A nanobody against a Brevundimonas DUF86 domain-containing protein

The starting design is a 125-residue nanobody that sits against a largely helical, acidic face of its target, a DUF86 domain-containing protein from Brevundimonas. All structures and binding effects here are computed, not measured.

Target: MSRRPVRALLQDIVDYGEEAVATVADLDGDAILAERFREHAVLRTVQIVGEASAQILQVRPQGIEGLALRDAAGLRNILVHGYAKARMDRVVIIVRRDVVALVNAAKAALATGEDYE

Starting design: QVQLQESGGGLVQPGGSLRLSCAASGFIDDELRESWVRQAPGEGREWVSYIMTSSGRKYYADSVKGRFTIARDNVKNTLYLLMDSLKSDDTAVYYCARVFWVKNPDGTWVVKQVWGQGTQVTVSS

Here is the predicted structure of the unmutated complex.
């Protein structure tokens, strides 16, 4: 049983997306602290969200109404190299805007009770 | 408005143990994360540990892995940090923080963070 149900993939989007969102929360109080952990945690969680989105699209090429799964699937390839600070600032923007929207849409989809298979 | 209060700090010898507590004065809907952060004299803040509310996932800084444990008592609405094998480098003010969702009047979601007042931990012979 290697393929996970769509509802489990939606739950992954919620769980790991919320972790990404919490990691980039209010930076004023966290700026120095966040740099030690934030890079790895944000990248890992965003990539997991992207992979879960891509796996949903493999089952449902039409996607799920309200979820920007095609855009989110692109996040599985997000890479930060040795010039990480400028790209991390962009990842933070993506999390605060796009991941926030995706998490809340996934919660709404889970609330319907539909299995989306 | 929810307020957080840390307790359990104090003076302890190297190798000793402490349990920090963080009690919330009110109810927080839509909580995402609870965390411990420390600040040593003359230094910036350092993330120590956090626990994600929904998934239960826990994280520890490398400097404390294997020595510190984060735990939550849902009945008392209290977050704990169990600190073992304390070293002088652990001397700091320890703060707790909670992150939660807030829905704006326009229907958009943002996150909010609240911090406690801090409790002093001093590890000294």
């Amino acid at each position: 049983m290697s393929r996970r149900p769509v509802r489990a993939l939606l739950q992954d989007i919620v769980d790991y997306g919320e972790e990404a969102v919490a990691t980039v929360a209010d930076l004023d109080g966290d700026a120095i602290l966040a740099e030690r952990f934030r890079e790895h945690a944000v990248l890992r969680t965003v990539q997991i969200v992207g992979e879960a989105s891509a796996q949903i699209l493999q089952v449902r090429p039409q996607g799920i109404e309200g979820l920007a799964l095609r855009d989110a699937a692109g996040l599985r390839n997000i890479l930060v190299h040795g010039y990480a600070k400028a790209r991390m600032d962009r990842v933070v923007i993506i999390v605060r805007r796009d991941v926030v929207a995706l998490v809340n849409a996934a919660k709404a989809a889970l609330a319907t009770g539909e299995d989306y298979e | 408005q929810v307020q957080l209060q840390e307790s359990g700090g104090g003076l302890v010898q190297p190798g000793g143990s402490l349990r920090l507590s963080c009690a919330a004065s009110g109810f927080i809907d839509d909580e995402l994360r609870e965390s411990w952060v420390r600040q040593a004299p003359g230094e910036g803040r350092e993330w120590v540990s956090y626990i994600m509310t929904s998934s239960g996932r826990k994280y520890y800084a490398d400097s404390v892995k294997g020595r510190f444990t984060i735990a939550r008592d849902n009945v008392k609405n209290t977050l704990y940090l169990l600190m073992d094998s304390l070293k002088s480098d652990d001397t700091a003010v320890y703060y707790c923080a909670r992150v939660f969702w807030v829905k704006n009047p326009d229907g958009t979601w943002v996150v909010k963070q609240v911090w406690g007042q801090g409790t002093q931990v001093t590890v000294s012979s």

Numbering runs sequentially along each chain, not by an antibody scheme, and swaps are always in the binder. In CDR2, Tyr50, Arg57 and Tyr59 converge on target Glu19, with Met52 alongside. In CDR1, Leu32 and Arg33 cover target Ala22. In CDR3, Trp101 reaches target Glu18, Val21 and Val100, while framework Trp47 rests on target Phe37.

1. Q: Suppose glutamine stands in place of Tyr50. Would the nanobody become a poorer binder? A: Yes, a far poorer one by prediction. Tyr50 hydrogen-bonds to target Glu19, and the variant has no reliable placement. Glutamine can also donate a hydrogen bond, but may lack the ring's reach and bulk.

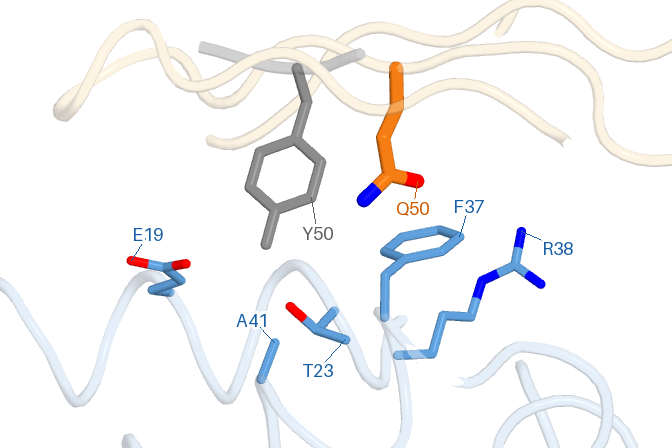
Glutamine (orange) in place of Tyr50 (gray), with target Glu19, Thr23 and Phe37 (blue). These views use one predicted model apiece and draw its polar contacts as dashes; the discussion ignores those that don't recur across predictions.

2. Q: Could you say whether the binder attaches better with histidine in place of Met52, arginine in place of Trp101 and serine in place of Trp109? A: No, it is predicted to attach far less well. The original side chains touch target Glu18, Glu19, Val21, Val100 and Asn104. Losing nonpolar surface may hurt, but the new arrangement is uncertain and no swap can be singled out.

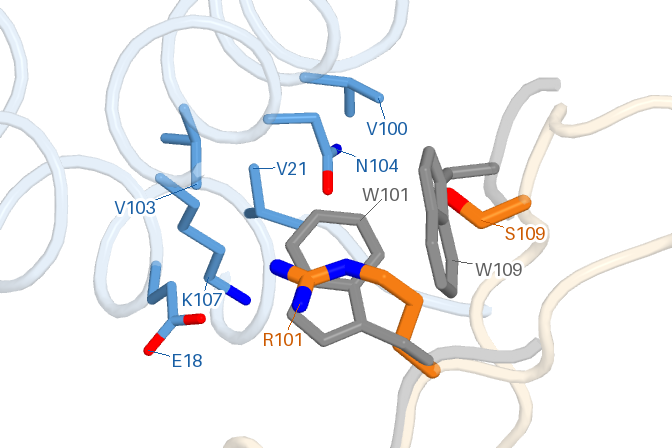
Arginine in place of Trp101 and serine in place of Trp109, overlaid on the earlier pose by target Val100 and Asn104.

3. Q: Do glutamine in place of Leu32, aspartate in place of Tyr50 and proline in place of Gln113 disrupt association? A: Yes, predicted association is severely disrupted. Leu32 lies against target Glu18 and Ala22, and Gln113 grazes target Ala25. The variant cannot be placed reliably; repulsion between aspartate and target Glu19 is one possible cause.

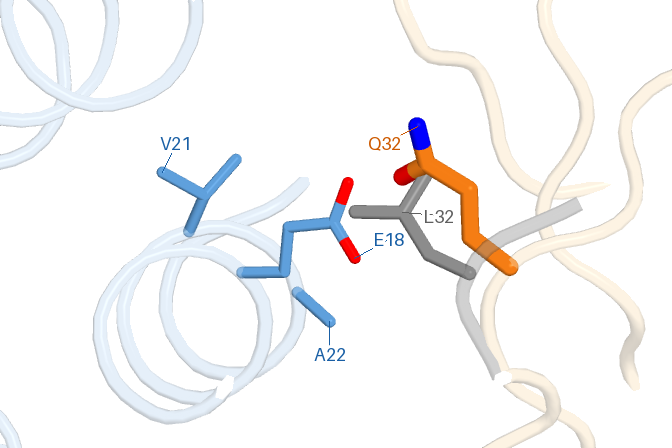
Glutamine in place of Leu32, overlaid on the earlier pose by target Glu18 and Ala22.

4. Q: Can I order arginine in place of Ser55 without worrying about losing binding? A: No, predicted binding drops sharply. Ser55 touches target Asp15, which might seem to invite a positive charge, yet no convincing complex emerges. Arginine may be too large here.

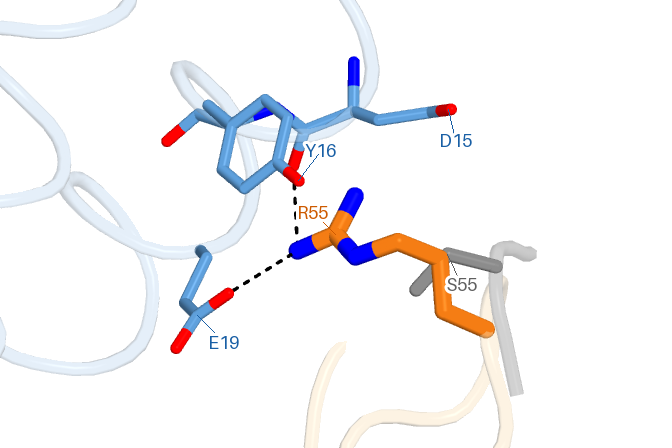
Arginine in place of Ser55, with target Asp15 and Tyr16.

5. Q: What does methionine in place of Trp101 do to binding? A: It greatly weakens predicted binding. The new geometry is unresolved, but methionine cannot reproduce the indole's hydrogen bond to target Glu18 and may cover target Val21 and Val100 less well.

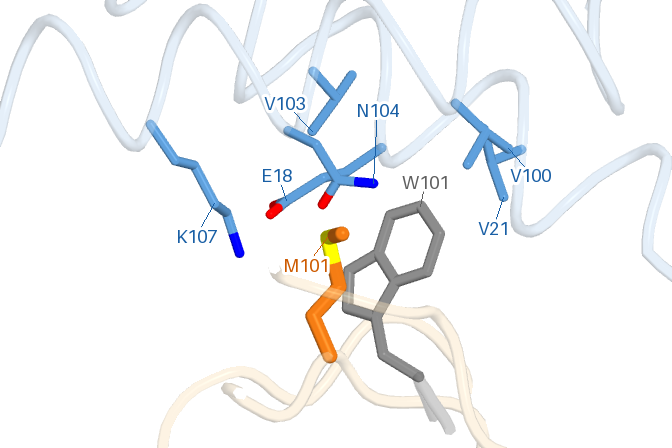
Methionine in place of Trp101, with target Glu18, Val21 and Val100.

6. Q: Suppose leucine stands in place of Met52. Would this be a poorer binder? A: Yes, a much poorer one in the model. Met52 lies across target Glu18 and Glu19. Branched leucine may fit there less well, though its placement is too uncertain to tell.

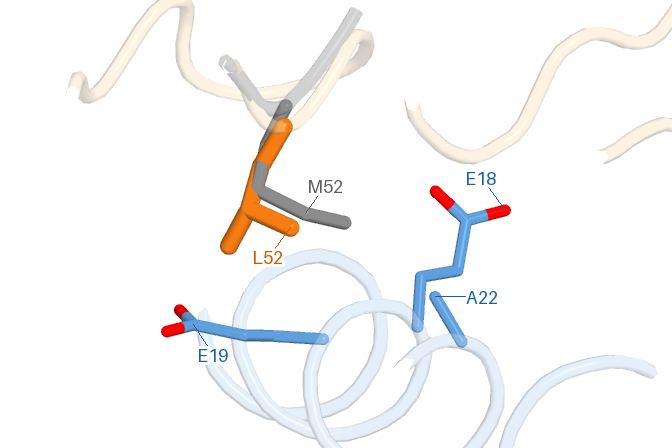
Leucine in place of Met52, overlaid on the earlier pose by target Glu18 and Glu19.

7. Q: Could you say whether the binder attaches better with tyrosine in place of Trp101? A: No, predicted attachment is far worse. The smaller ring may not span target Glu18, Val21 and Val100 as tryptophan does, and no dependable pose results. The starting design remains the best design so far.

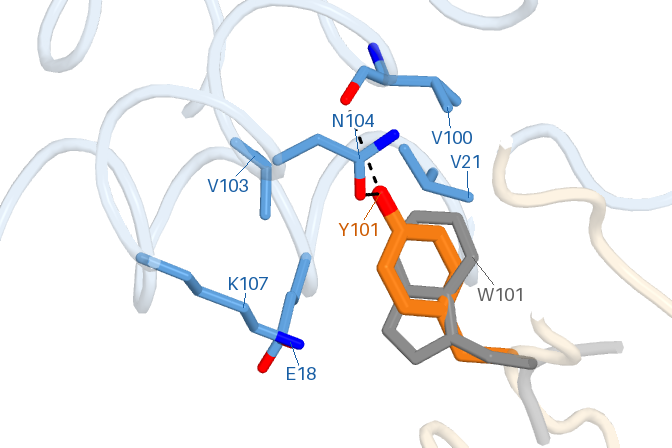
Tyrosine in place of Trp101, with target Glu18, Val21 and Val100.

8. Q: Do alanine in place of Arg33, asparagine in place of Tyr59 and tyrosine in place of Trp101 disrupt association? A: No, predicted association is promoted, and all three carry forward. Hydrogen bonds from these positions to the target's Ala22 backbone, Glu19 and Glu18 disappear. Ala33 only grazes target Ala22, Asn59 meets target Phe37, and Tyr101 keeps target Val100. Elsewhere, Tyr50 settles against target Glu19 and Thr23, Leu32 gains target Val21, and Val99 leaves target Ala22. Since Tyr101 alone fares badly, its effect appears to depend on its companions.

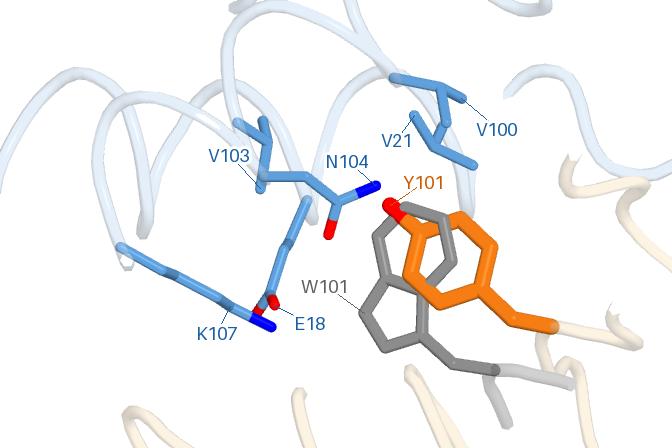
Tyrosine in place of Trp101, with target Val21, Val100 and Asn104.

9. Q: Can I order valine in place of Leu32, phenylalanine in place of Asn59 and lysine in place of Tyr101 without losing binding? A: No, binding is expected to fall steeply. Val32 adds contact with target Ala22, and Phe59 with target Glu19. Lys101 hydrogen-bonds to target Asn104 but sits near the like charge of target Lys107, and Tyr50 trades its hydrogen bond to target Glu19 for one to target Thr23. These costs may outweigh the added contacts.

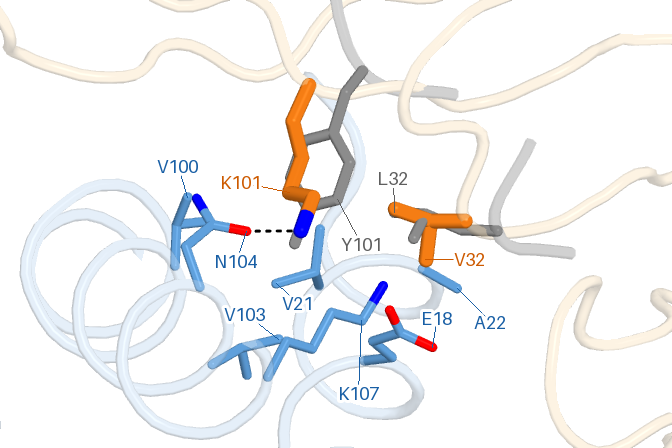
Lysine in place of Tyr101 and valine in place of Leu32, with target Ala22, Asn104 and Lys107.

10. Q: What does tyrosine in place of Asn59 do to binding? A: It weakens predicted binding drastically. Asn59 rests on target Phe37, and restoring the original tyrosine leaves the docking uncertain. This step isolates Asn59 as important in this background, perhaps because it leaves room for neighbouring side chains.

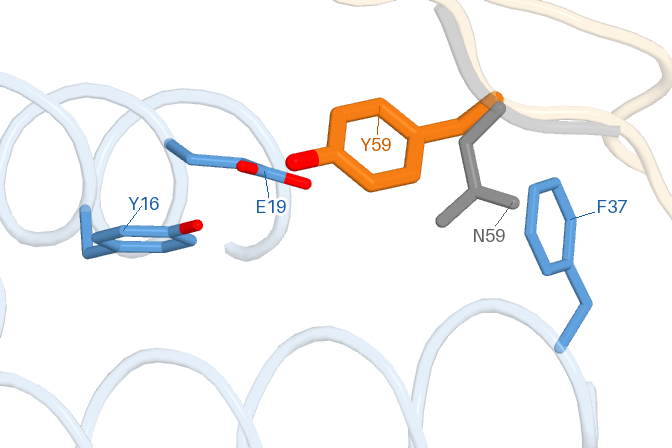
Tyrosine in place of Asn59, overlaid on the earlier pose by target Glu19 and Phe37.

11. Q: Suppose methionine stands in place of Val111. Would the binder be poorer? A: Yes, far poorer by prediction. Val111 fits against target Val21 and Ala25. A longer side chain may crowd that patch, though there is no trustworthy structure to confirm it.

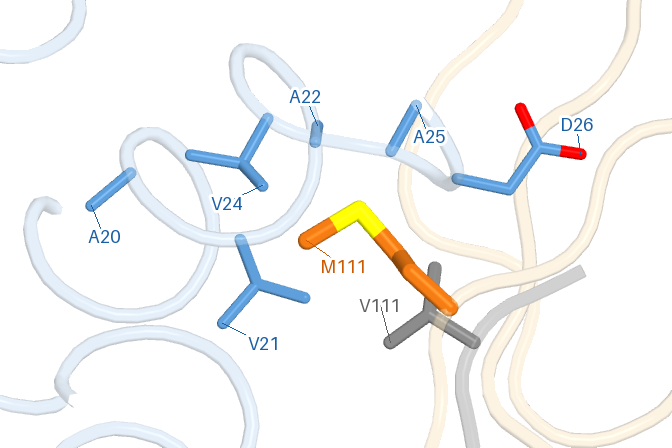
Methionine in place of Val111, overlaid on the earlier pose by target Val21 and Ala25.

12. Q: Could you say whether the binder attaches better with methionine in place of Ala33? A: Yes, it is predicted to attach far better, becoming the best design so far. Met33 lies against target Ala22, which alanine hardly reaches, and Val99 regains that same residue. Better nonpolar cover there probably outweighs Leu32 losing target Val21 and Tyr101 losing target Val100.

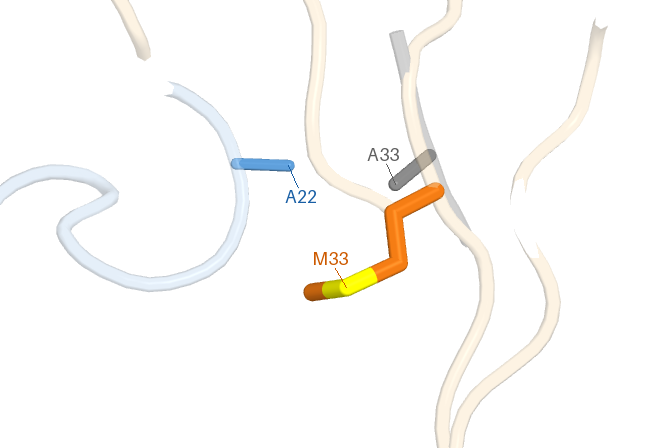
Methionine in place of Ala33, with target Ala22.

13. Q: Does leucine in place of Met52 disrupt association in this background? A: Yes, modelled association is disrupted. Met52 spans target Glu18, Glu19 and Ala22, whereas leucine keeps only Glu19. Methionine's flexible, unbranched chain seems to follow the helix better.

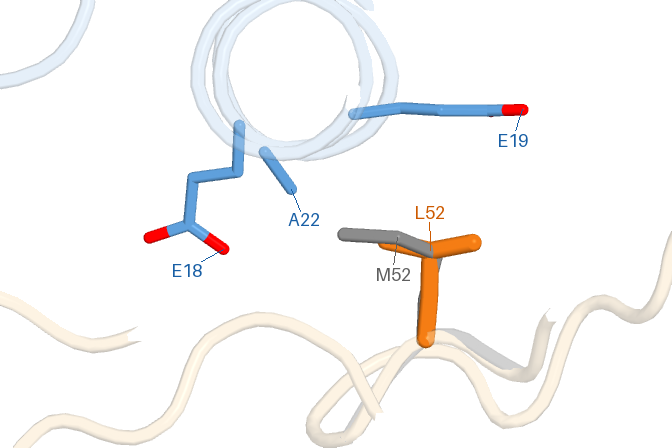
Leucine in place of Met52, with target Glu18, Glu19 and Ala22.

14. Q: Can I order glutamate in place of Met52, asparagine in place of Arg57 and valine in place of Asn59 without losing binding? A: No, predicted binding drops heavily. No credible pose emerges. The swaps remove the arginine that touches target Tyr16 and forms a salt bridge with target Glu19, put an acid beside target glutamates, and alter a contact with target Phe37. Any of these could contribute.

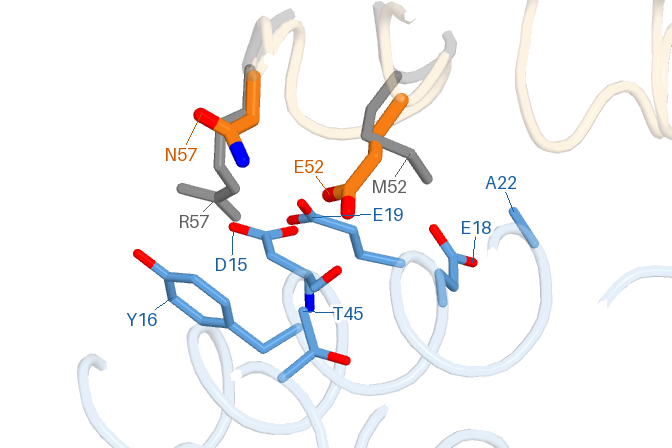
Glutamate in place of Met52 and asparagine in place of Arg57, overlaid on the earlier pose by target Tyr16, Glu18 and Glu19.

15. Q: What does glycine in place of Tyr50 do to binding? A: It greatly weakens computed binding. Tyr50 hydrogen-bonds to target Glu19 and touches target Thr23, Phe37 and Ala41; glycine makes no lasting contact. New hydrogen bonds from Asn59 to target Glu19 and from Arg57 to the backbone of target Asp15 apparently cannot make up for the ring.

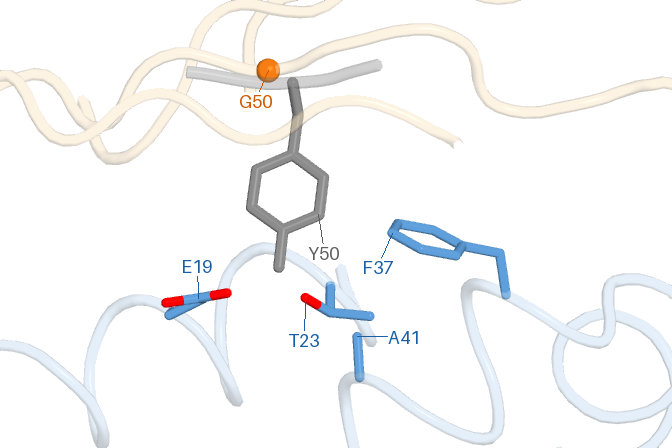
Glycine in place of Tyr50, with target Glu19, Thr23, Phe37 and Ala41.

16. Q: Suppose the binder has phenylalanine in place of Tyr50, glycine in place of Asn59 and glutamate in place of Tyr101. Would it be poorer? A: Yes, much poorer by prediction. Phenylalanine lacks the hydroxyl for target Glu19, glycine offers no side chain to target Phe37, and glutamate puts charge where a ring meets target Val21. The complex is ill-defined, and these effects cannot be separated.

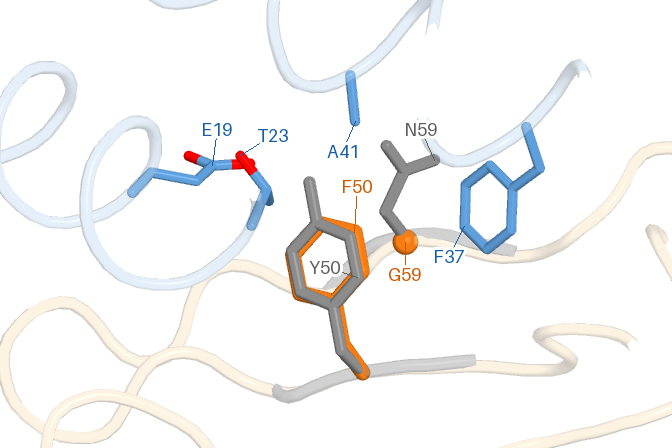
Phenylalanine in place of Tyr50 and glycine in place of Asn59, overlaid on the earlier pose by target Glu19 and Phe37.

17. Q: Do glutamate in place of Met33, tyrosine in place of Asn59 and arginine in place of Lys112 disrupt association? A: Yes, predicted association suffers badly. The variant's position is unclear. Lys112 has no persistent target contact, so the changes facing target Ala22 and Phe37 are likelier causes.

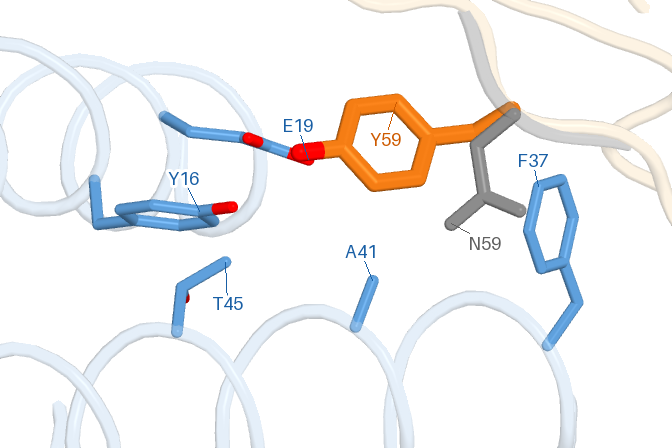
Tyrosine in place of Asn59, overlaid on the earlier pose by target Phe37 and Ala41.

18. Q: Can I order threonine in place of both Lys58 and Gln113, with tyrosine in place of Asn59, without losing binding? A: No, binding is expected to drop. Position 58 stays off the target, position 59 shifts from target Phe37 to target Arg44, and Thr113 keeps a hydrogen bond to target Asp26 but loses target Ala25. Tyr50 gains a hydrogen bond to target Arg44, while Trp47 loses its backbone bond to target Glu35. No single swap can be blamed.

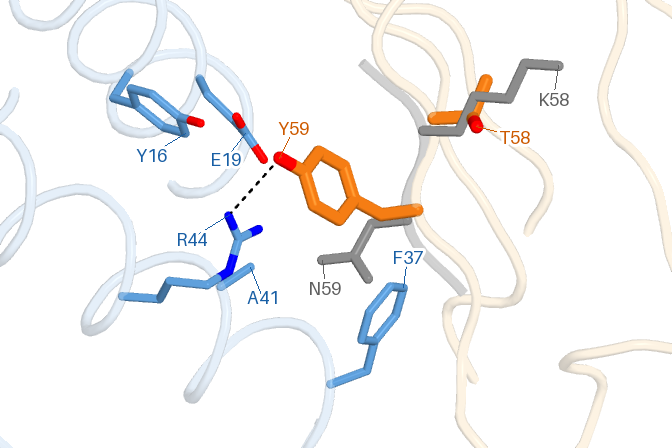
Tyrosine in place of Asn59 and threonine in place of Lys58, with target Phe37 and Arg44.

The best design overall comes from step 12. It carries Met33, Asn59 and Tyr101, has a confidently modelled interface, and is predicted to bind far better than the start.

Final design: QVQLQESGGGLVQPGGSLRLSCAASGFIDDELMESWVRQAPGEGREWVSYIMTSSGRKNYADSVKGRFTIARDNVKNTLYLLMDSLKSDDTAVYYCARVFYVKNPDGTWVVKQVWGQGTQVTVSS

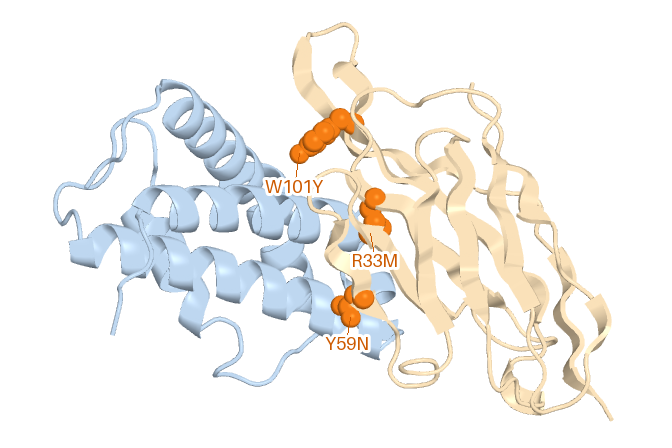
The final complex, with the target pale blue, the binder pale orange and side chains that differ from the start as orange spheres.

The predictions favor a binder built around target Glu19, Ala22 and Phe37. Target Glu19 is best served by the hydroxyl and ring of Tyr50, the positive charge of Arg57 and the flexible chain of Met52. Target Ala22 suits nonpolar cover from Met33, Leu32 and Val99, while target Phe37 takes Trp47 and a compact Asn59. At the edges, the models prefer small Ser55 and Val111, and accept Tyr101 only alongside the changes at binder positions 33 and 59. They argue against removing the ring at 50, branching at 52, or adding bulk at 55 and 111. Combined swaps suggest, less firmly, avoiding acids near target Glu18 and Glu19 and positive charge near target Lys107.